Interviewer: The target is a gamma-glutamylcyclotransferase AIG2-like domain-containing protein from Pseudomonadota.

Target sequence: MNYFAYGSNMSLARLKNRVPSAQRLGIFYLEAHDLRFHKASKDGSAKCDAFYTGDDCRIYGCLFDIAEEEKALLDQYEGLGIGYAEKQVQLLNDKQESIPAFTYCALLVNELLLPYDWYLQHVLVGAKEAQLPESYICRLESINTWEDPLAERAQKERAIHRQPS

Starting minibinder: MEKHLKQLYGLAETLNTADPEKRKNIEDHLREMLKSYYHESKNEGGSGKARGFAKAMFDAVSAVMDKYGIEKGPDN

Here is the predicted structure of the unmutated complex.
Amino acid sequence: MNYFAYGSNMSLARLKNRVPSAQRLGIFYLEAHDLRFHKASKDGSAKCDAFYTGDDCRIYGCLFDIAEEEKALLDQYEGLGIGYAEKQVQLLNDKQESIPAFTYCALLVNELLLPYDWYLQHVLVGAKEAQLPESYICRLESINTWEDPLAERAQKERAIHRQPS
Amino acid sequence: MEKHLKQLYGLAETLNTADPEKRKNIEDHLREMLKSYYHESKNEGGSGKARGFAKAMFDAVSAVMDKYGIEKGPDN
């Protein structure tokens, strides 16, 4: 089944730890939505949301194929019904090919929160792996973050990506 | 610490005017925060400073939930 990842799940290695069947199919975008870092997280920070604007904004991300039997595992990791809700969407690629998929959108937003720097690193790593548009990656690099008060969690999260070469 | 407490208390103030759907989302979120900080406060793999921060946040979330009559989960 088709899954659109636009946040930290764009990293294939990270996604496979939770959904072993995951296979990246390519770069797609979702029209009429803007990427916002405003979803309230239990760790005291903001996470990504696909915020509906109805205008010419778009969110870039990765299309993944996942096994139908693993959907429930992904729903559990995303906190379906508490932190995120499921949304059916139509995606486009640069060839204007359209494909249906599901994604997750925030249930509770807080505009005063910032993402932790390690969370933005997960999003950036996935965006660069997938080769999202350079201007989009530059926007991600400009996102304000704050320091995780649990320094050992931050070190553990950063260490996931320590094999860049 | 002060930034995280400020955000918690700001969220709690919105409970005074939240509609039922928003109140449910906030209550579910507070329950998840309580669980998360409880586990971090007991995390032997963390530093004493990290456990102390988590304990302070657990106590603050618990106090907000008591003030607003929000039921805590079975792990509390």

All structures and binding changes here are computed predictions, unconfirmed by measurement.

The first design is E40->K, in the binder's second helix, where the glutamate rests against target L150. Is complex formation favoured or disfavoured?

Designer: Strongly disfavoured, by prediction, so the starting design stays as the baseline. The variant has no reliable modelled position on the target. Reversing the charge may be the trouble, though a contact with leucine doesn't explain that.

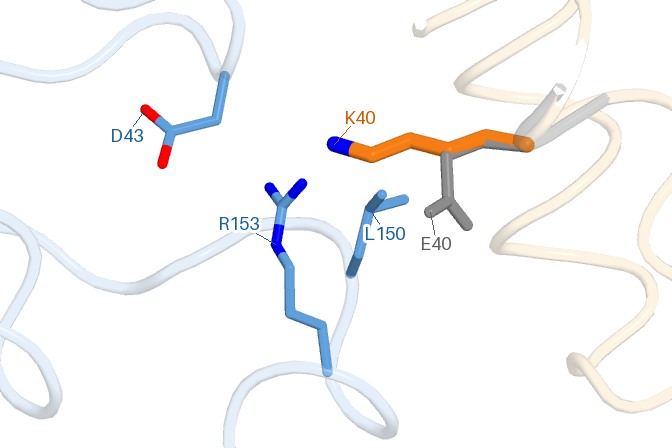
E40->K overlaid on the baseline pose, with the old side chain gray, the new one orange and target D43, L150 and R153 blue. Each close-up shows one of several predicted models, with close polar atoms joined by dashes; the text follows the consensus of the predictions, so the two can differ.

Interviewer: Binder H29, in the same helix, lies against target A40, S41 and L108. What happens to binding with H29->F?

Designer: It is predicted to go down, and the new contacts are uncertain. Phenylalanine keeps a ring but is larger and lacks histidine's polar nitrogens, which may suit these target strands less well.

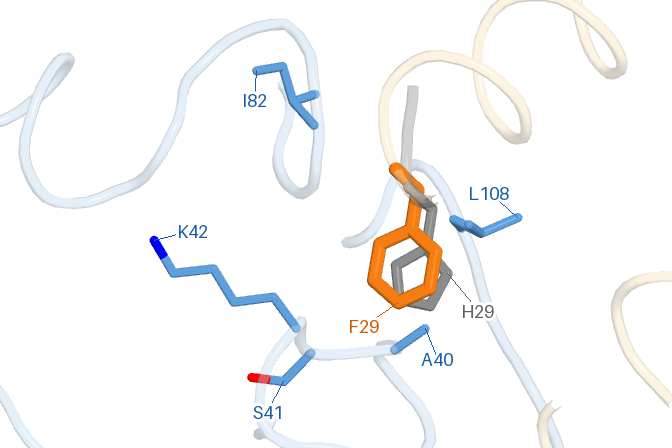
H29->F beside target A40, S41, K42, I82 and L108.

Interviewer: Binder E32, also in helix two, touches target I82 and forms a salt bridge with target K42. How is binding affected by E32->Q?

Designer: Very negatively, in the prediction, with no dependable bound arrangement. Glutamine has a similar shape but no charge, so this particular baseline may rely on the salt bridge to hold its place.

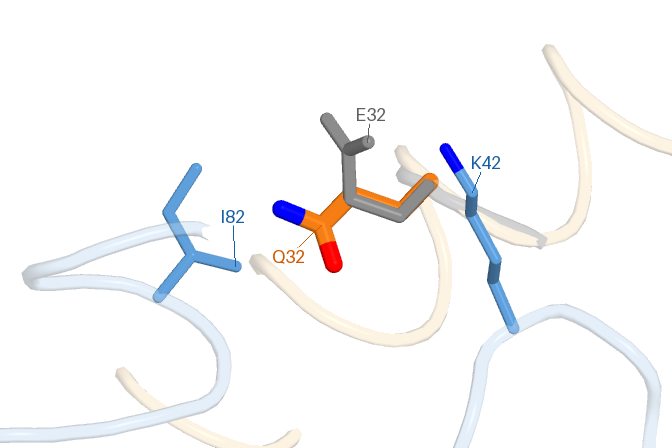
E32->Q overlaid on the baseline pose, near target K42 and I82.

Interviewer: Back to the binder histidine that meets target A40, S41 and L108. After H29->D, does the binder hold on more or less avidly?

Designer: Far less avidly, the prediction suggests, and where it would sit is unclear. Aspartate is short and charged, so it probably covers less of this patch and is costly to shield from water.

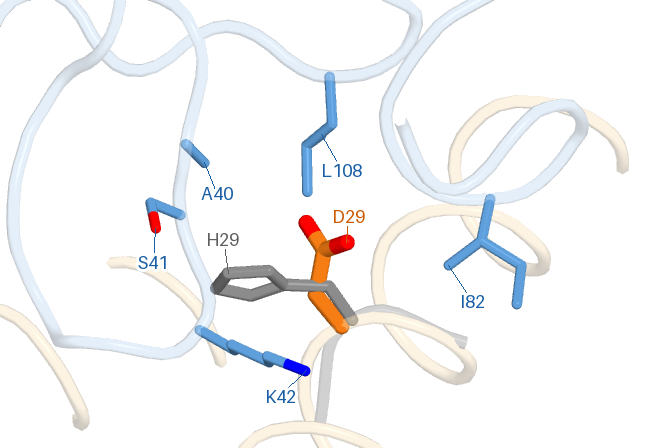
H29->D overlaid on the baseline pose, among target A40, S41, K42, I82 and L108.

Interviewer: E32->F replaces the binder glutamate beside target K42 and I82 with an aromatic ring. Where does that design stand relative to the baseline?

Designer: Far behind in predicted binding, with no trustworthy placement. A ring could in principle lie against isoleucine, but that apparently can't replace a polar partner for the target's lysine.

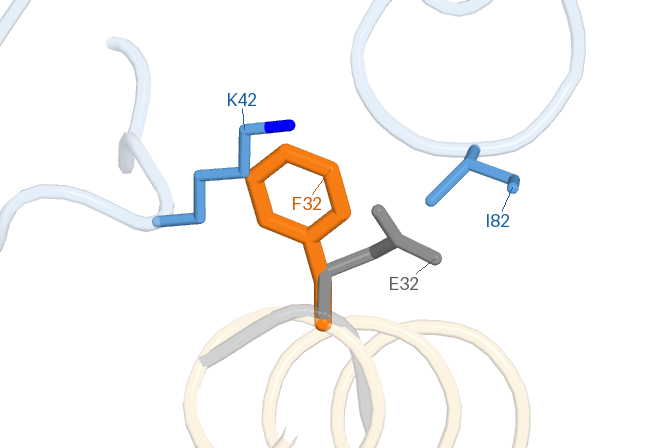
E32->F overlaid on the baseline pose, near target K42 and I82.

Interviewer: Binder A50, in the third helix, only grazes target L150. Is A50->M good or bad news for binding?

Designer: Bad news: predicted binding suffers greatly. The complex is too uncertain to show new contacts, but there may be too little room for a long side chain.

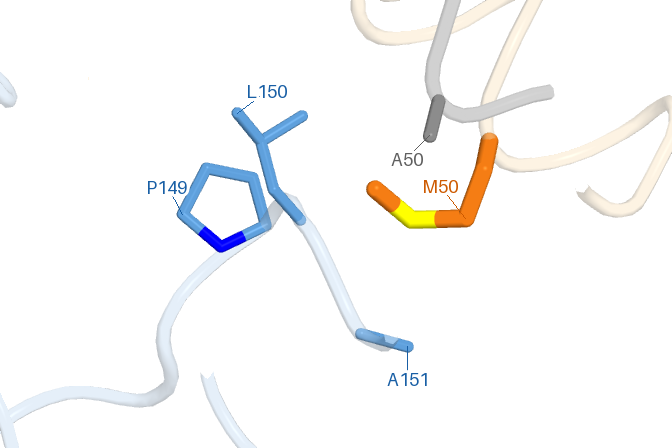
A50->M beside target P149, L150 and A151.

Interviewer: Binder Y37, in helix two, lightly brushes target K42, D43 and G44. Does Y37->S favour or disfavour the complex?

Designer: It is computed to disfavour it heavily, leaving no clear binding position. Such faint contacts don't explain so large a loss. Perhaps the ring fills space or braces the binder in a way serine cannot.

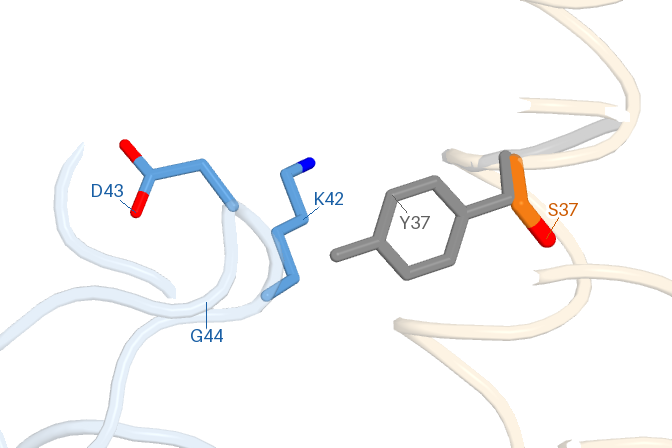
Y37->S overlaid on the baseline pose, by target K42, D43 and G44.

Interviewer: Binder D28, on that helix too, just reaches target loop residues G81 and I82. What happens to binding with D28->R?

Designer: It is expected to fall sharply, and no convincing complex emerges. The swap both adds bulk and reverses charge, and the slight original contacts don't tell us which matters.

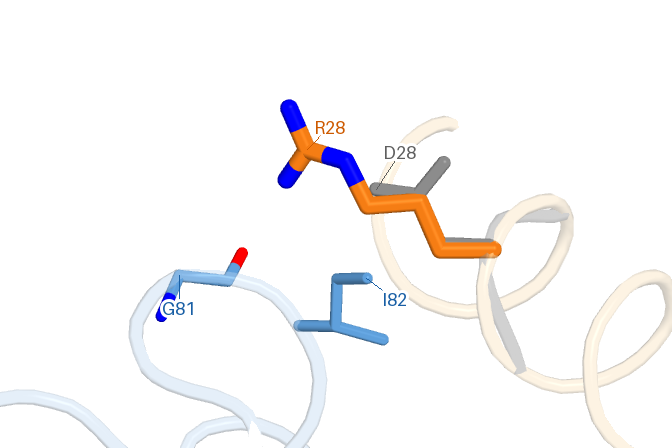
D28->R overlaid on the baseline pose, by target G81 and I82.

Interviewer: A50->S adds a hydroxyl to the binder alanine that skims target L150. How is binding affected?

Designer: Very positively, by prediction, and this design becomes the baseline. Binder S50 makes a hydrogen bond to target E152. Serine is probably small enough to fit while giving the carboxylate a donor, which neither alanine's nor methionine's side chain offers.

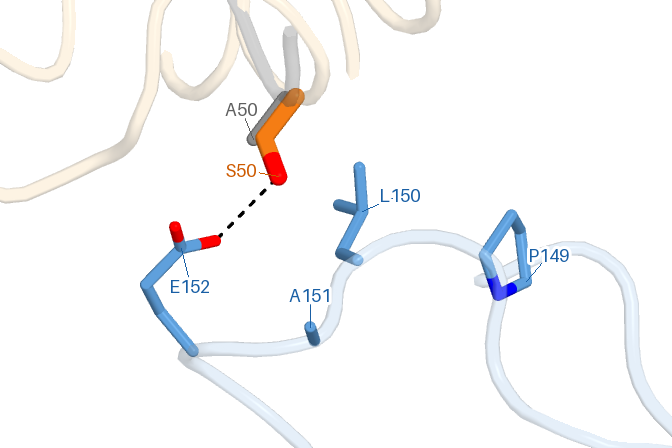
A50->S beside target P149, L150, A151 and E152.

Interviewer: Binder S36, in helix two, contacts target K42. After S36->F, is binding more or less avid?

Designer: More avid, as modelled, so the swap joins S50 in the baseline. The ring touches target K42, D43 and L150, and binder Y37 gains a hydrogen bond to the backbone of target D43. Spanning two target loops may help in this setting, though the ring need not be essential.

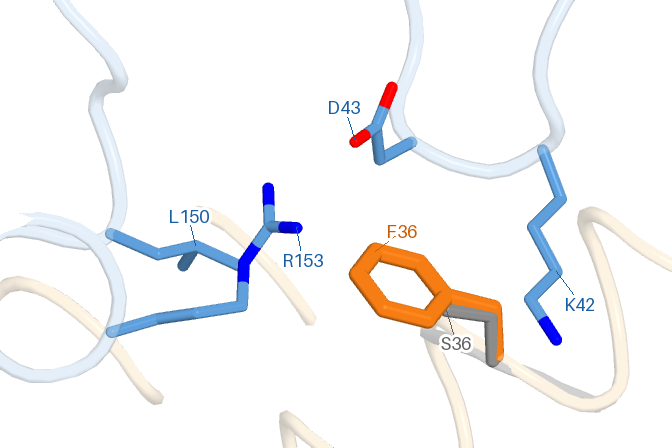
S36->F among target K42, D43, L150 and R153.

Interviewer: G46, in a binder loop, makes only glancing contact with target E152. Where does G46->L stand against the baseline?

Designer: Behind it in computed binding, so glycine stays. The leucine settles against target E152, but binder F36 loses contact with target L150. A bulky hydrophobic group is probably a poor neighbour for the carboxylate, and may shift the nearby packing.

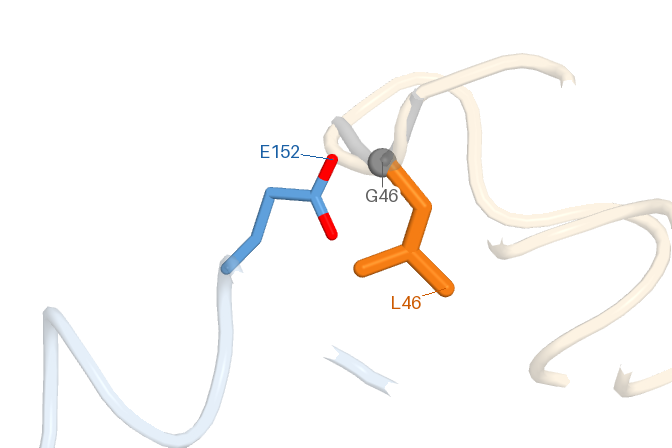
G46->L beside target E152.

Interviewer: Binder Q7, in the first helix, leans on target L112 and L113. Is Q7->A good or bad news?

Designer: Good news: predicted binding rises, and the swap is carried forward. Alanine still touches both leucines, and its backbone forms a hydrogen bond with target N110. A small nonpolar side chain likely suits the leucines and lets the helix approach more closely.

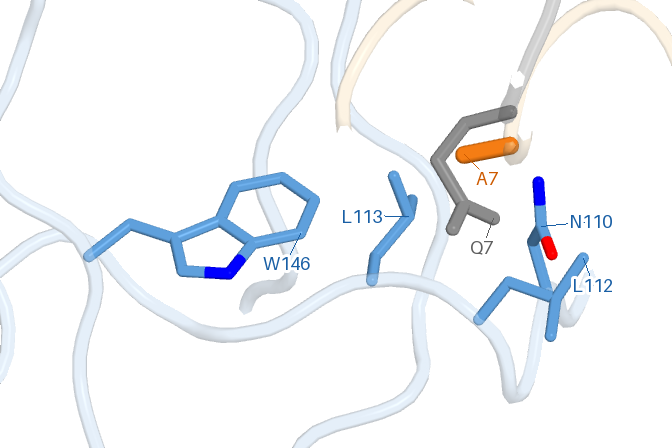
Q7->A among target N110, L112, L113 and W146.

Interviewer: F36->S restores serine where the binder's ring meets target K42, D43 and L150. Is complex formation favoured or disfavoured?

Designer: Neither; it is predicted to be about the same, and the baseline keeps F36. Serine touches only target K42. Elsewhere, binder F53 gains contact with target L150, while binder H4 loses contact with target G44. With A7 present the ring seems dispensable, perhaps because F53 can cover the leucine instead.

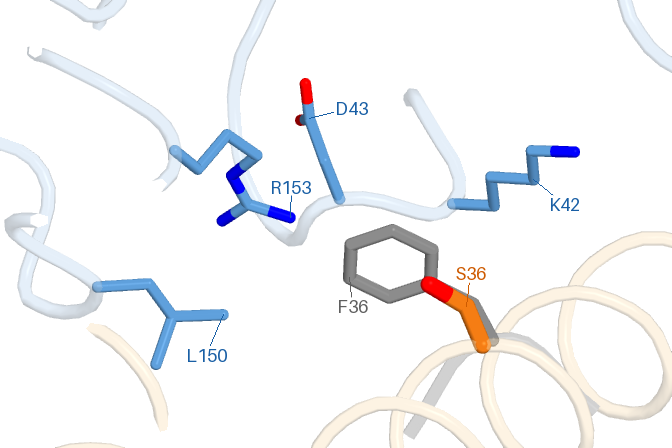
F36->S among target K42, D43, L150 and R153.

Interviewer: In the baseline, binder F53 in helix three sits against target P149. What happens to binding with F53->E?

Designer: It is expected to drop, so F53 stays. Glutamate only skims target P149 and L150, and binder F36 and S50 both lose their packing against L150. Binder M1 and H4 pick up packing with target P149 and Y116 respectively, apparently without making up the loss. Proline's ring probably prefers an aromatic face to a charge.

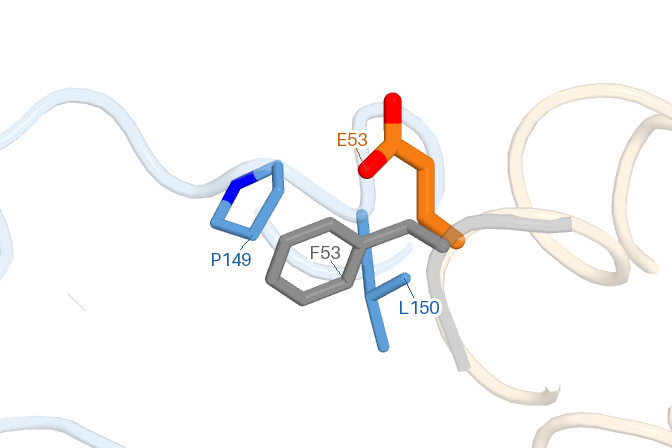
F53->E beside target P149 and L150.

Interviewer: Binder E32 now simply rests against target K42. How is binding affected by E32->N?

Designer: It isn't, really, according to the prediction, and E32 stays. Asparagine keeps the lysine contact. This baseline shows no salt bridge to lose, so the interactions gained elsewhere may have made the charge less important. Glutamine and asparagine appear on different baselines, so they can't be compared directly.

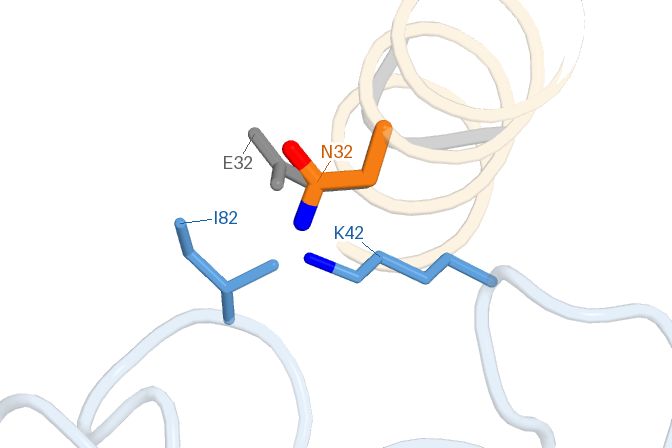
E32->N near target K42 and I82.

Interviewer: G46->S changes the binder's loop glycine at the fringe of target E152. Does the binder hold on more or less avidly?

Designer: Apparently neither; computed binding looks unchanged, and glycine is kept. Serine lies against target E152 with no evident benefit. A small polar group seems easier to accommodate here than leucine.

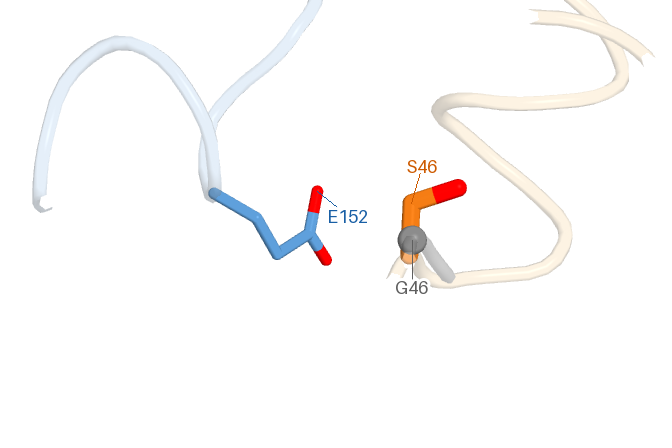
G46->S beside target E152.

Interviewer: Which design is best overall?

Designer: The one carrying A50->S, S36->F and Q7->A, which is predicted to bind far better than the start and has a confidently modelled interface.

Its sequence: MEKHLKALYGLAETLNTADPEKRKNIEDHLREMLKFYYHESKNEGGSGKSRGFAKAMFDAVSAVMDKYGIEKGPDN

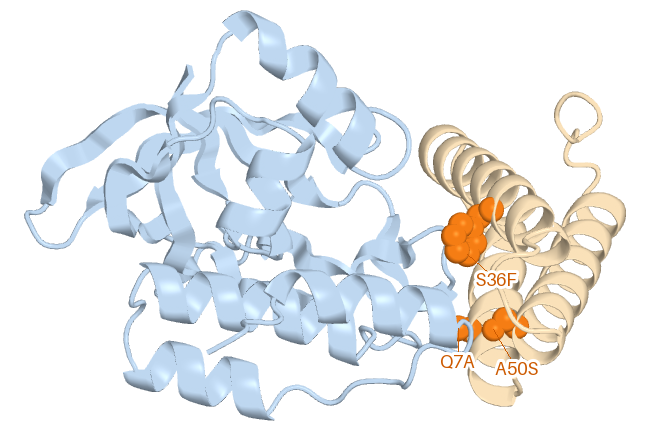
The whole final complex, with the target pale blue, the binder pale orange and the changed binder side chains A7, F36 and S50 as orange spheres.

Interviewer: What does this target want from a binder?

Designer: The predictions favour covering three stretches of it. Along target L107 to L113, they prefer alanine to glutamine at binder position 7, where the backbone reaches target N110. Binder L11 and I26 give target L108 hydrophobic partners, and binder N25 hydrogen-bonds to the backbone of target L107, although no swap tests those three.

Along target A40 to G44, they favour histidine at binder position 29 and tyrosine at 37, which in the final model hydrogen-bonds to the backbone of target D43 and G44. Position 32 suits a polar neighbour for target K42: glutamate, or asparagine in the final setting. Phenylalanine at 36 helps on one baseline but ends up level with serine.

Around target P149 to E152, they favour a small hydrogen-bond donor at binder position 50, the source of the largest predicted gain, along with an aromatic ring at 53 and glycine or serine at 46. Binder K3 and H4 also contact target W146, and binder S47 hydrogen-bonds to target E152, all untested by swaps.

On the binder, the predictions argue against turning the acids at 28 or 40 positive, putting bulky hydrophobic groups at 32, 46 or 50, trading H29 for phenylalanine or aspartate, shrinking Y37 to serine, or placing a negative charge at 53.